User: An exposed phenylalanine near the end of the chain marks this site on RimM, a ribosome maturation factor from Actinomycetota. A 64-residue minibinder meets it with a short strand, a loop and two helices.

Target: MSAFLHAGRVGKAHGLDGSFVVTRPRAALLTGGARVTVGGVEREIARRAGTQEHVILRLAGVGARAELAPLRGADLLVSRAAAPPLGADEFWAEDLQGLRVFDGERDLGRVRRLVELPSCEVLELESELLVPLVRDAVRRVDVAGGVVEVDAAFLGV

Starting binder: MKAKIRGSRNLLVALRQAAEDYAKANEDKKPSRDFAKRLFKQFKNKLSDSERDLFREFGRELFQ

A model of the two together, with the target as the first chain:
Amino acid sequence: MSAFLHAGRVGKAHGLDGSFVVTRPRAALLTGGARVTVGGVEREIARRAGTQEHVILRLAGVGARAELAPLRGADLLVSRAAAPPLGADEFWAEDLQGLRVFDGERDLGRVRRLVELPSCEVLELESELLVPLVRDAVRRVDVAGGVVEVDAAFLGV
Amino acid sequence: MKAKIRGSRNLLVALRQAAEDYAKANEDKKPSRDFAKRLFKQFKNKLSDSERDLFREFGRELFQ
Repeated sequence: MSAFLHAGRVGKAHGLDGSFVVTRPRAALLTGGARVTVGGVEREIARRAGTQEHVILRLAGVGARAELAPLRGADLLVSRAAAPPLGADEFWAEDLQGLRVFDGERDLGRVRRLVELPSCEVLELESELLVPLVRDAVRRVDVAGGVVEVDAAFLGV
Repeated sequence: MKAKIRGSRNLLVALRQAAEDYAKANEDKKPSRDFAKRLFKQFKNKLSDSERDLFREFGRELFQ
């Protein structure tokens, strides 16, 4: 388990004060006052603006567009210890990768990756089986135990 | 990225949106065209007749 979560990347400059649009943002990790690591340097988020889908940040110590330029495209990393707690039935995508998928004792394989759709997420297994994260498909997820319990009949297998 | 177990109706919404995006030739949309075809193939029996009418391009390959 990595010590960091990926929270997006530094995108386009927004104005002249060092603000930027975040590429592929995880808005829940990018609140004002939170700390992010970018280019190997930890910085506080001095300002958060925009919507959940269109996040604009300014970082402490990056107050002009010229100072932002070398950071373009860098990952924004948030410590797991500093991340807000997950709600019920919520998971970090990084924690779902590699989990073993079962229906009872039937082993359906391991999660290869998470695919984001507009209205739900889908686990893609190494077997190419698709498991939507919806209640009829997924009975439970046990990250600590390394297991996802599913309804194979719903999945068509 | 954060994921959540959602109501099962959200799968039907996702299938409809993917079909609409595909019909509009929005090939830079995610999921990829191949992923969308796999999704439809696996879950086509969860679609109503009216939902199937919305998926005409995918229907050529799914309902042969």

What happens on changing binder glutamine 42 to glutamate and lysine 46 to tyrosine?

Model: The calculation strongly disfavors the pair. Every structure and outcome here is computed, not measured. In the second helix, Gln42 hydrogen-bonds to the backbone of target Leu130 and Leu155, and Lys46 rests on target Phe154. The variant has no reliable pose, so neither change can be singled out.

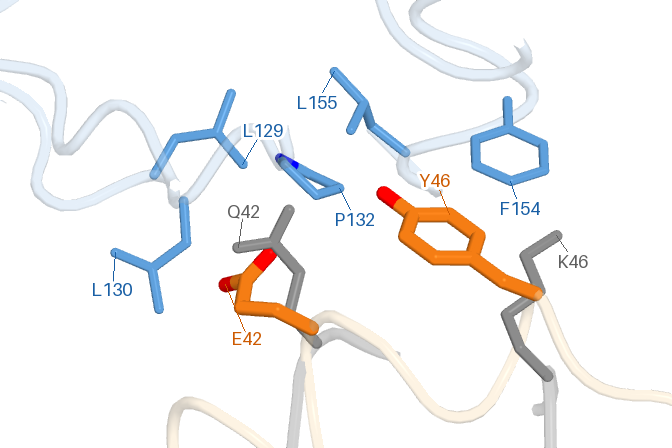
Glutamine 42 to glutamate and lysine 46 to tyrosine near target Leu130, Phe154 and Leu155, with old side chains gray, new ones orange and target residues blue. Dashes in these pictures mark polar contacts in a single prediction; some don't hold up in repeat predictions, and the text doesn't count them.

User: What about glycine 7 to proline?

Model: It is expected to help and joins the running best. Either residue only grazes target Val134, so proline may act by stiffening the binder's loop. Binder Asn10 also gains a hydrogen bond to the target's Ser119 backbone.

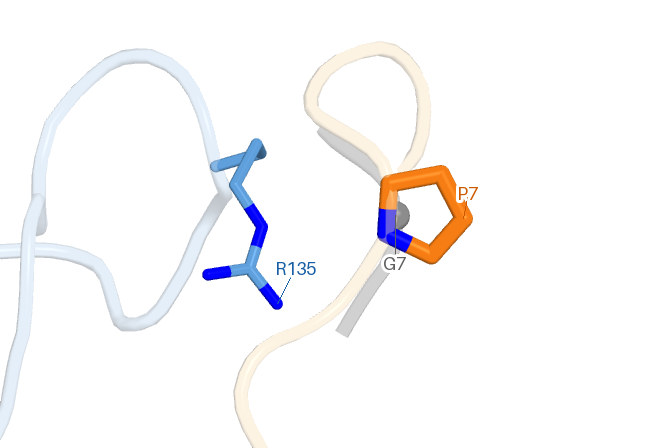
Glycine 7 to proline beside target Arg135.

User: Methionine 1 to serine, with alanine 25 to glutamine?

Model: Predicted affinity is higher, and both are kept. Ser1 preserves the backbone hydrogen bond to target Ala93 and adds a bond to target Glu116. Position 25, in the first helix, makes no steady contact here. Either change could be responsible.

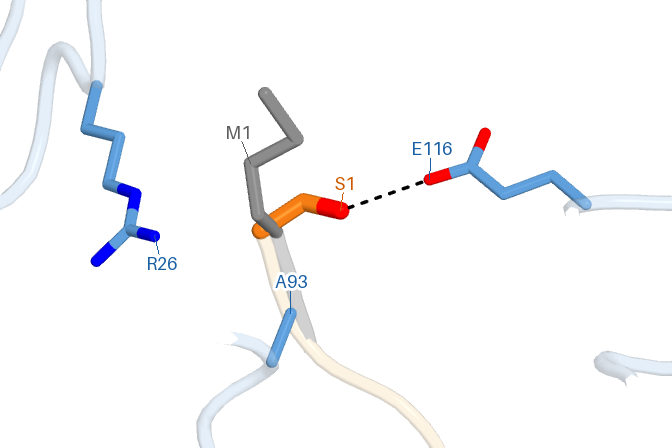
Methionine 1 to serine near target Arg26, Ala93 and Glu116.

User: Leucine 11 to serine?

Model: The predicted effect is strongly negative. Leu11, early in the first helix, lies against target Pro132 and Phe154. Small, polar serine hardly reaches Phe154, probably leaving that greasy patch uncovered.

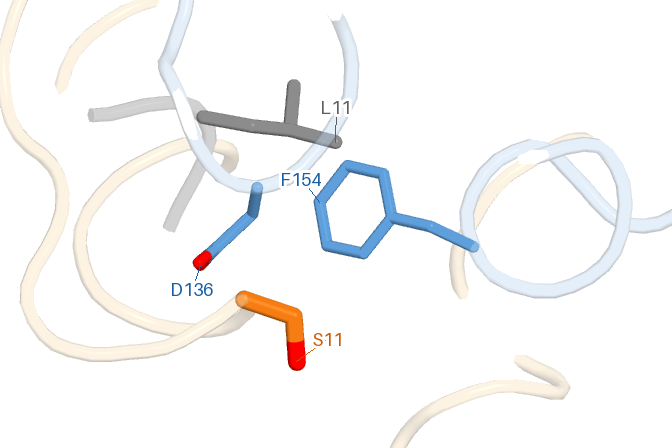
Leucine 11 to serine near target Asp136 and Phe154, with the old binder laid onto the new pose.

User: Isoleucine 5 to leucine, plus alanine 18 to leucine?

Model: Together they are predicted to stabilize the complex, and both enter the running best. Leu5, just past the strand, trades target Phe91 for Leu133 while staying against Val134 and Val138. Where Ala18 had no steady contact, Leu18 reaches the target's nonpolar Leu117, Val122 and Pro132.

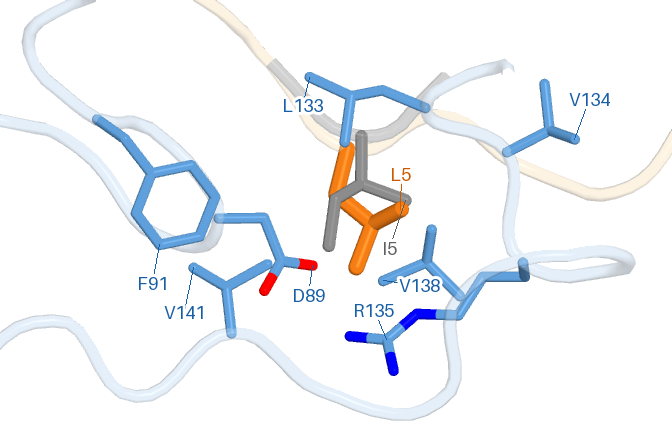
Isoleucine 5 to leucine among target Phe91, Leu133, Val134 and Val138.

User: Glutamine 42 to leucine?

Model: This is expected to hurt. Leucine still touches target Leu130 but cannot make glutamine's hydrogen bonds to the Leu130 and Leu155 backbone. Despite its nonpolar neighbors, this spot seems to need an amide.

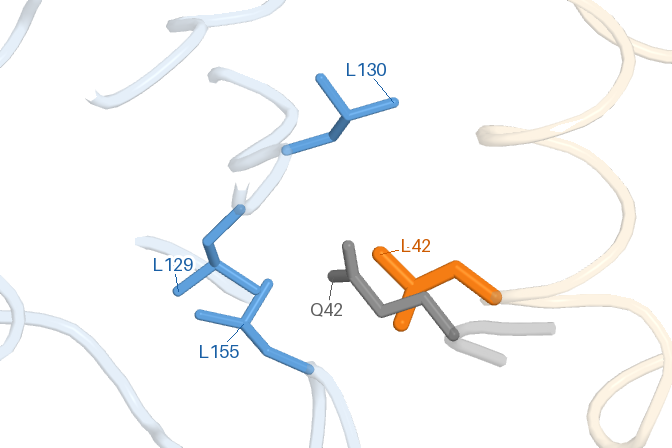
Glutamine 42 to leucine beside target Leu129, Leu130 and Leu155.

User: Lysine 4 to leucine, with glutamine 25 to glutamate?

Model: Predicted affinity is lower. Leu4 keeps the strand's backbone bond to target Glu121 but lies against acidic Asp89 and Glu90. In the running best, Gln25 hydrogen-bonds to the target's Glu116 backbone, a contact glutamate loses. Both changes make the binder more negative near acidic groups, which may contribute.

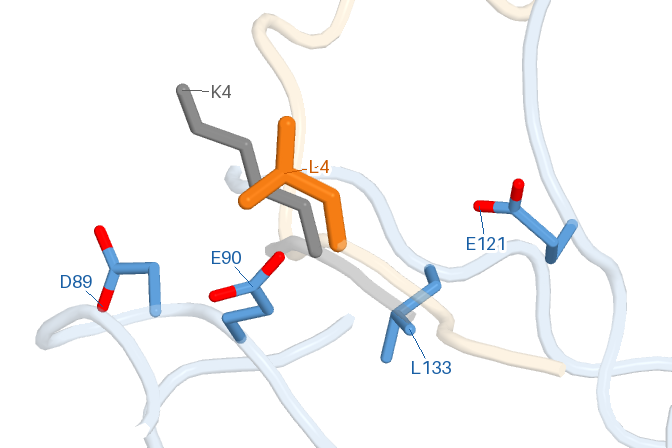
Lysine 4 to leucine near target Asp89, Glu90 and Glu121.

User: Serine 1 to tyrosine and lysine 46 to phenylalanine?

Model: The calculation disfavors them. Tyr1 keeps the backbone bond to target Ala93 and adds packing there, while Phe46 meets target Phe154 as lysine did. These contacts do not explain the decline.

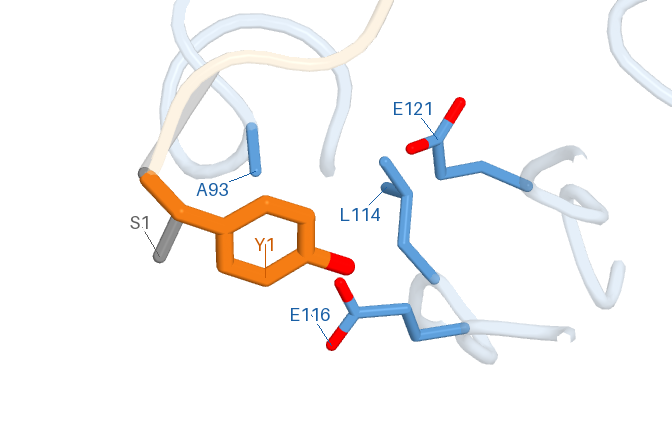
Serine 1 to tyrosine near target Ala93, Leu114 and Glu116.

User: Leucine 5 to alanine, with aspartate 21 to tyrosine?

Model: The pair is predicted to destabilize the complex severely. Ala5 gives up leucine's packing on target Leu133, Val134 and Val138. In the first helix, Asp21 hydrogen-bonds to target Ser119, whereas Tyr21 turns to target Arg113, Val115 and Leu117. The pose shifts, and either loss could matter.

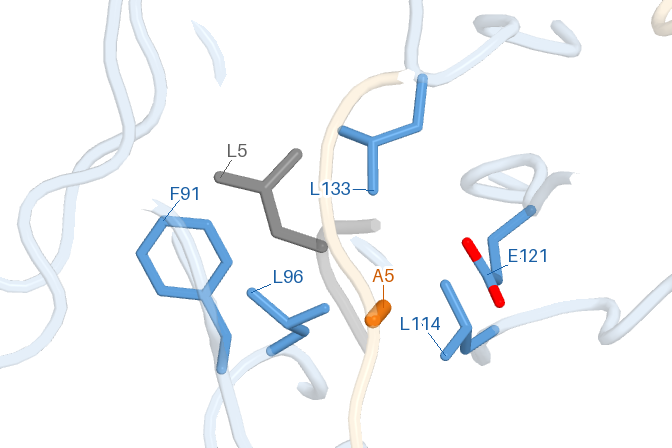
Leucine 5 to alanine near target Phe91, Leu96 and Leu133, with the old binder laid onto the new pose.

User: Lysine 4 to arginine and aspartate 21 to glutamine?

Model: The predicted effect is negative. Arg4 gains a salt bridge to target Glu90, but Gln21 loses the bonds to target Ser119 and only brushes Pro118. That loss plausibly outweighs the gain, though neither change is tested alone.

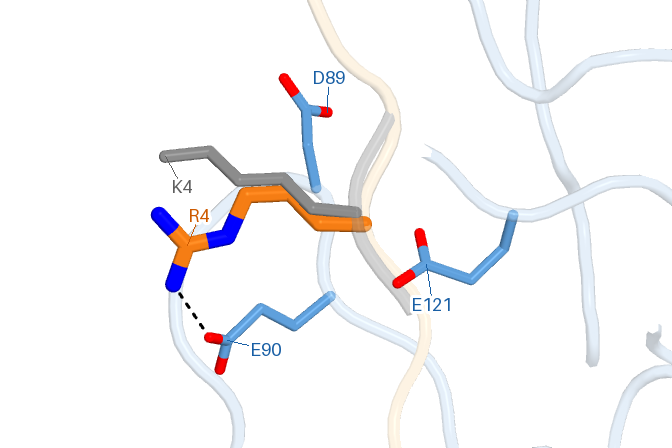
Lysine 4 to arginine near target Asp89, Glu90 and Glu121.

User: Leucine 39 to glycine, with lysine 46 to tyrosine?

Model: Predicted affinity is much lower. Gly39 nearly loses contact with target Leu130 and may loosen the second helix. Tyr46 stays on target Phe154 and adds a hydrogen bond to the Ala153 backbone. Glycine looks the likelier cause, but tyrosine is not cleared.

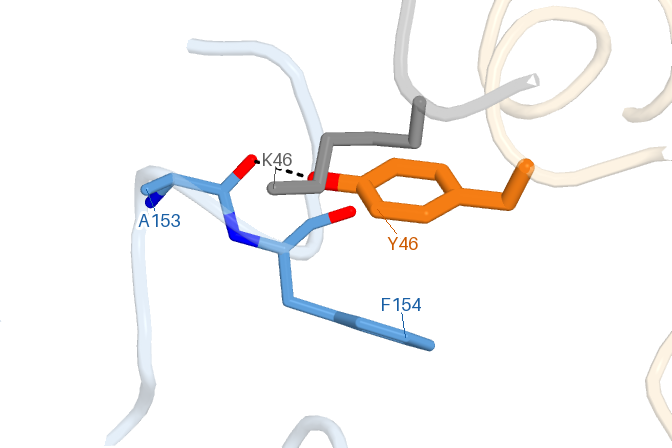
Lysine 46 to tyrosine beside target Ala153 and Phe154.

User: Arginine 6 to glutamine and serine 8 to asparagine?

Model: Predicted affinity is about the same, so the running best stands. Gln6 loses the salt bridge to target Glu121 but keeps the backbone bonds to Leu133 and Arg135. Asn8 retains serine's bonds to target Asp136 and adds contact with Arg135. The loop may rely mainly on its backbone, or the changes may offset each other.

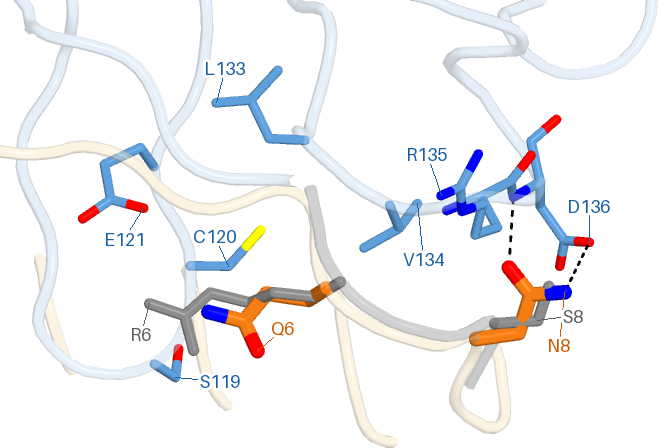
Arginine 6 to glutamine and serine 8 to asparagine near target Glu121, Arg135 and Asp136.

User: Glutamate 27 to proline?

Model: The predicted effect is neutral, and the change is not kept. Neither residue makes steady target contact from this loop between the helices.

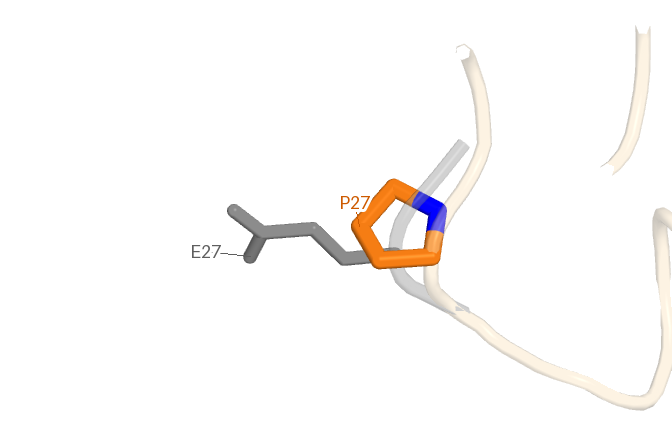
Glutamate 27 to proline, with no target residue close enough to draw.

User: Aspartate 21 to alanine, plus phenylalanine 43 to histidine?

Model: These are expected to hurt badly. Ala21 loses its hold on target Ser119. Phe43, in the second helix, spans target Pro132, Phe154 and Leu155, while the more polar histidine keeps only Phe154. The pose moves, and the blame cannot be divided.

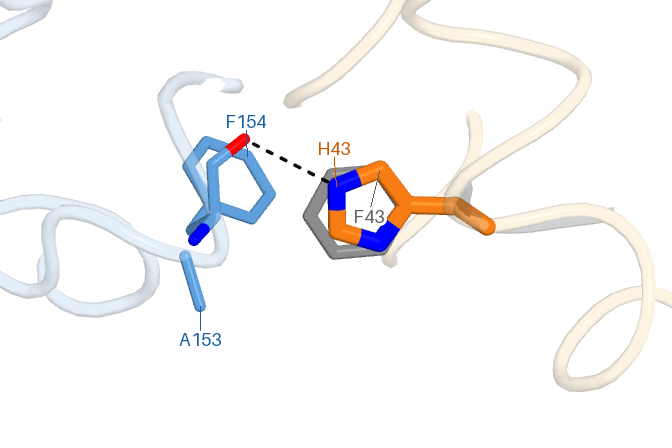
Phenylalanine 43 to histidine near target Ala153 and Phe154, with the old binder laid onto the new pose.

User: Leucine 5 to isoleucine?

Model: The calculation shows no real preference, and leucine stays. Isoleucine trades target Leu133 back for Phe91, so either seems to fill the pocket. This points to Leu18 as the source of the earlier paired gain.

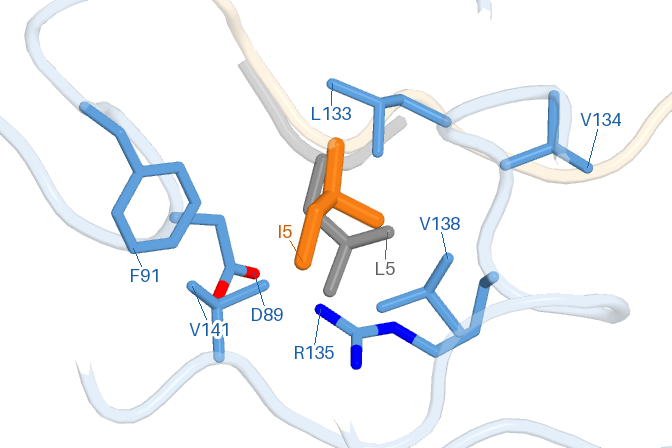
Leucine 5 to isoleucine among target Phe91, Leu133, Val134 and Val138.

User: Leucine 18 to glutamate and phenylalanine 35 to tyrosine?

Model: They are heavily disfavored by the calculation. Glu18 loses target Val122 and Pro132 and brings a charge to a nonpolar patch. In the second helix, Tyr35 keeps target Leu130, leaves Leu117 and hydrogen-bonds to Arg113 and Glu124. The misplaced charge is a plausible cause, though not isolated.

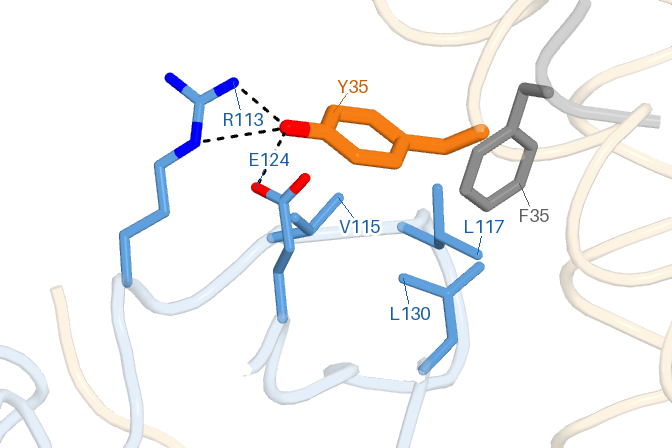
Phenylalanine 35 to tyrosine near target Arg113, Leu117, Glu124 and Leu130.

User: Leucine 11 to isoleucine?

Model: It is predicted to destabilize the complex. Both residues touch target Phe154, so the contacts offer no explanation. Isoleucine's branch near the backbone may suit the helix less well.

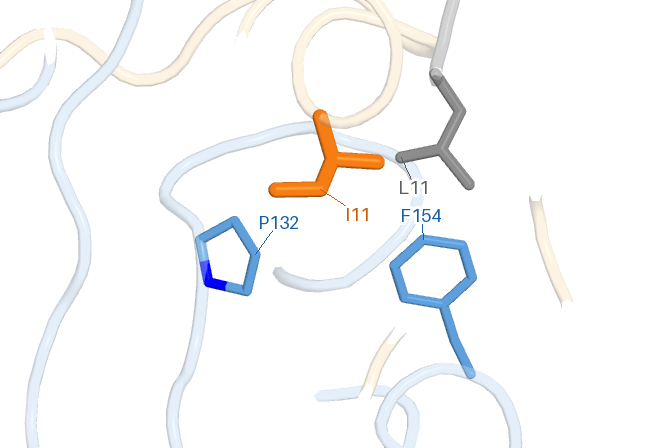
Leucine 11 to isoleucine near target Pro132 and Phe154, with the old binder laid onto the new pose.

User: Serine 8 to aspartate?

Model: Predicted affinity is essentially unchanged, and serine stays. Asp8 hydrogen-bonds to the backbone of target Arg135 and Asp136, but sits close to Asp136's like charge. The effects may cancel.

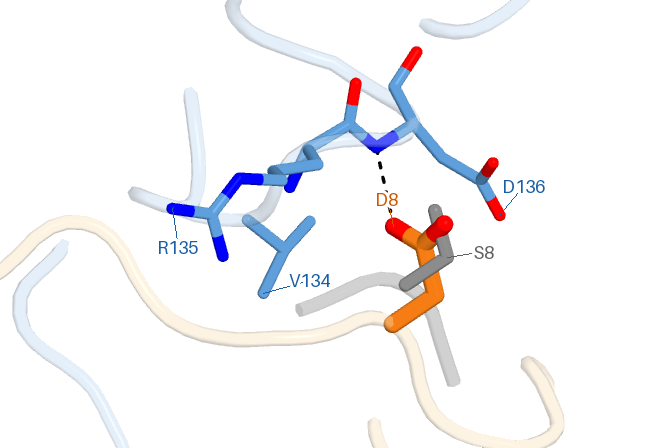
Serine 8 to aspartate beside target Val134, Arg135 and Asp136.

User: Phenylalanine 43 to leucine?

Model: The predicted effect is sharply negative. Leucine keeps target Leu155 but loses Pro132 and Phe154. Being nonpolar appears insufficient here without the broad ring.

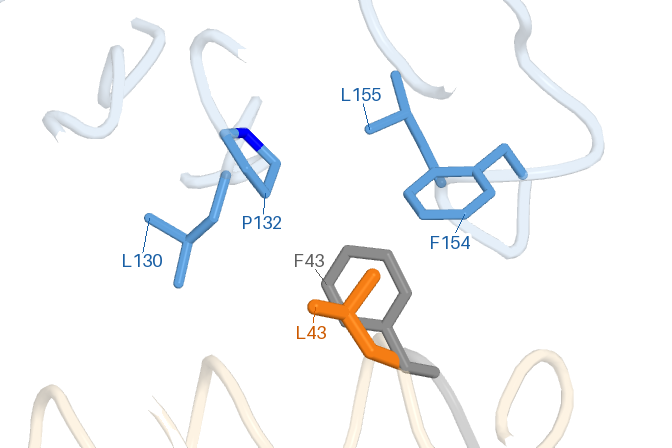
Phenylalanine 43 to leucine near target Pro132, Phe154 and Leu155.

User: Which design is best overall?

Model: It carries Ser1, Leu5, Pro7, Leu18 and Gln25. Its predicted affinity is far higher than at the start, and its modelled interface is confident.

Final binder: SKAKLRPSRNLLVALRQLAEDYAKQNEDKKPSRDFAKRLFKQFKNKLSDSERDLFREFGRELFQ

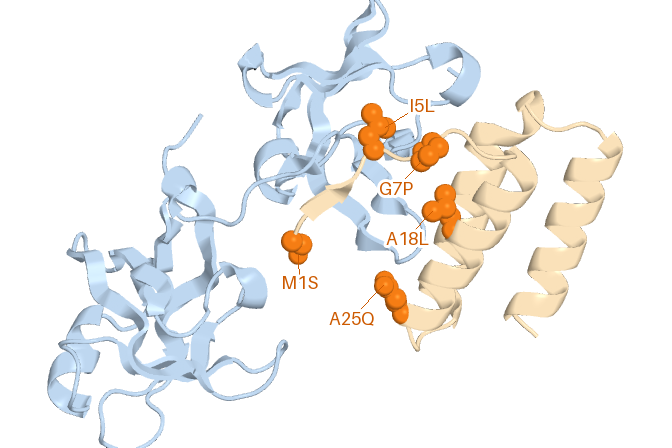
The final complex, with the target pale blue, the binder pale orange and side chains that differ from the start as orange spheres.

User: What does this target want from a binder?

Model: The predictions favor nonpolar cover on the target's greasy patches: binder Leu11 and Phe43 against Phe154, Leu18 against Leu117, Val122 and Pro132, and leucine or isoleucine at position 5 beside Val134 and Val138. They also favor proline in the loop at position 7, and Gln42 bonding to the target backbone. Paired changes suggest keeping binder Asp21 on target Ser119 and binder Leu39 on target Leu130.

Backbone hydrogen bonds secure the binder's strand and first loop, while its positions 8 and 27 tolerate the changes tried. The calculations argue against shrinking the nonpolar anchors or making them polar, against isoleucine at 11 or leucine at 42 or 43, and, less certainly, against replacing Asp21 or putting an aromatic ring at 46.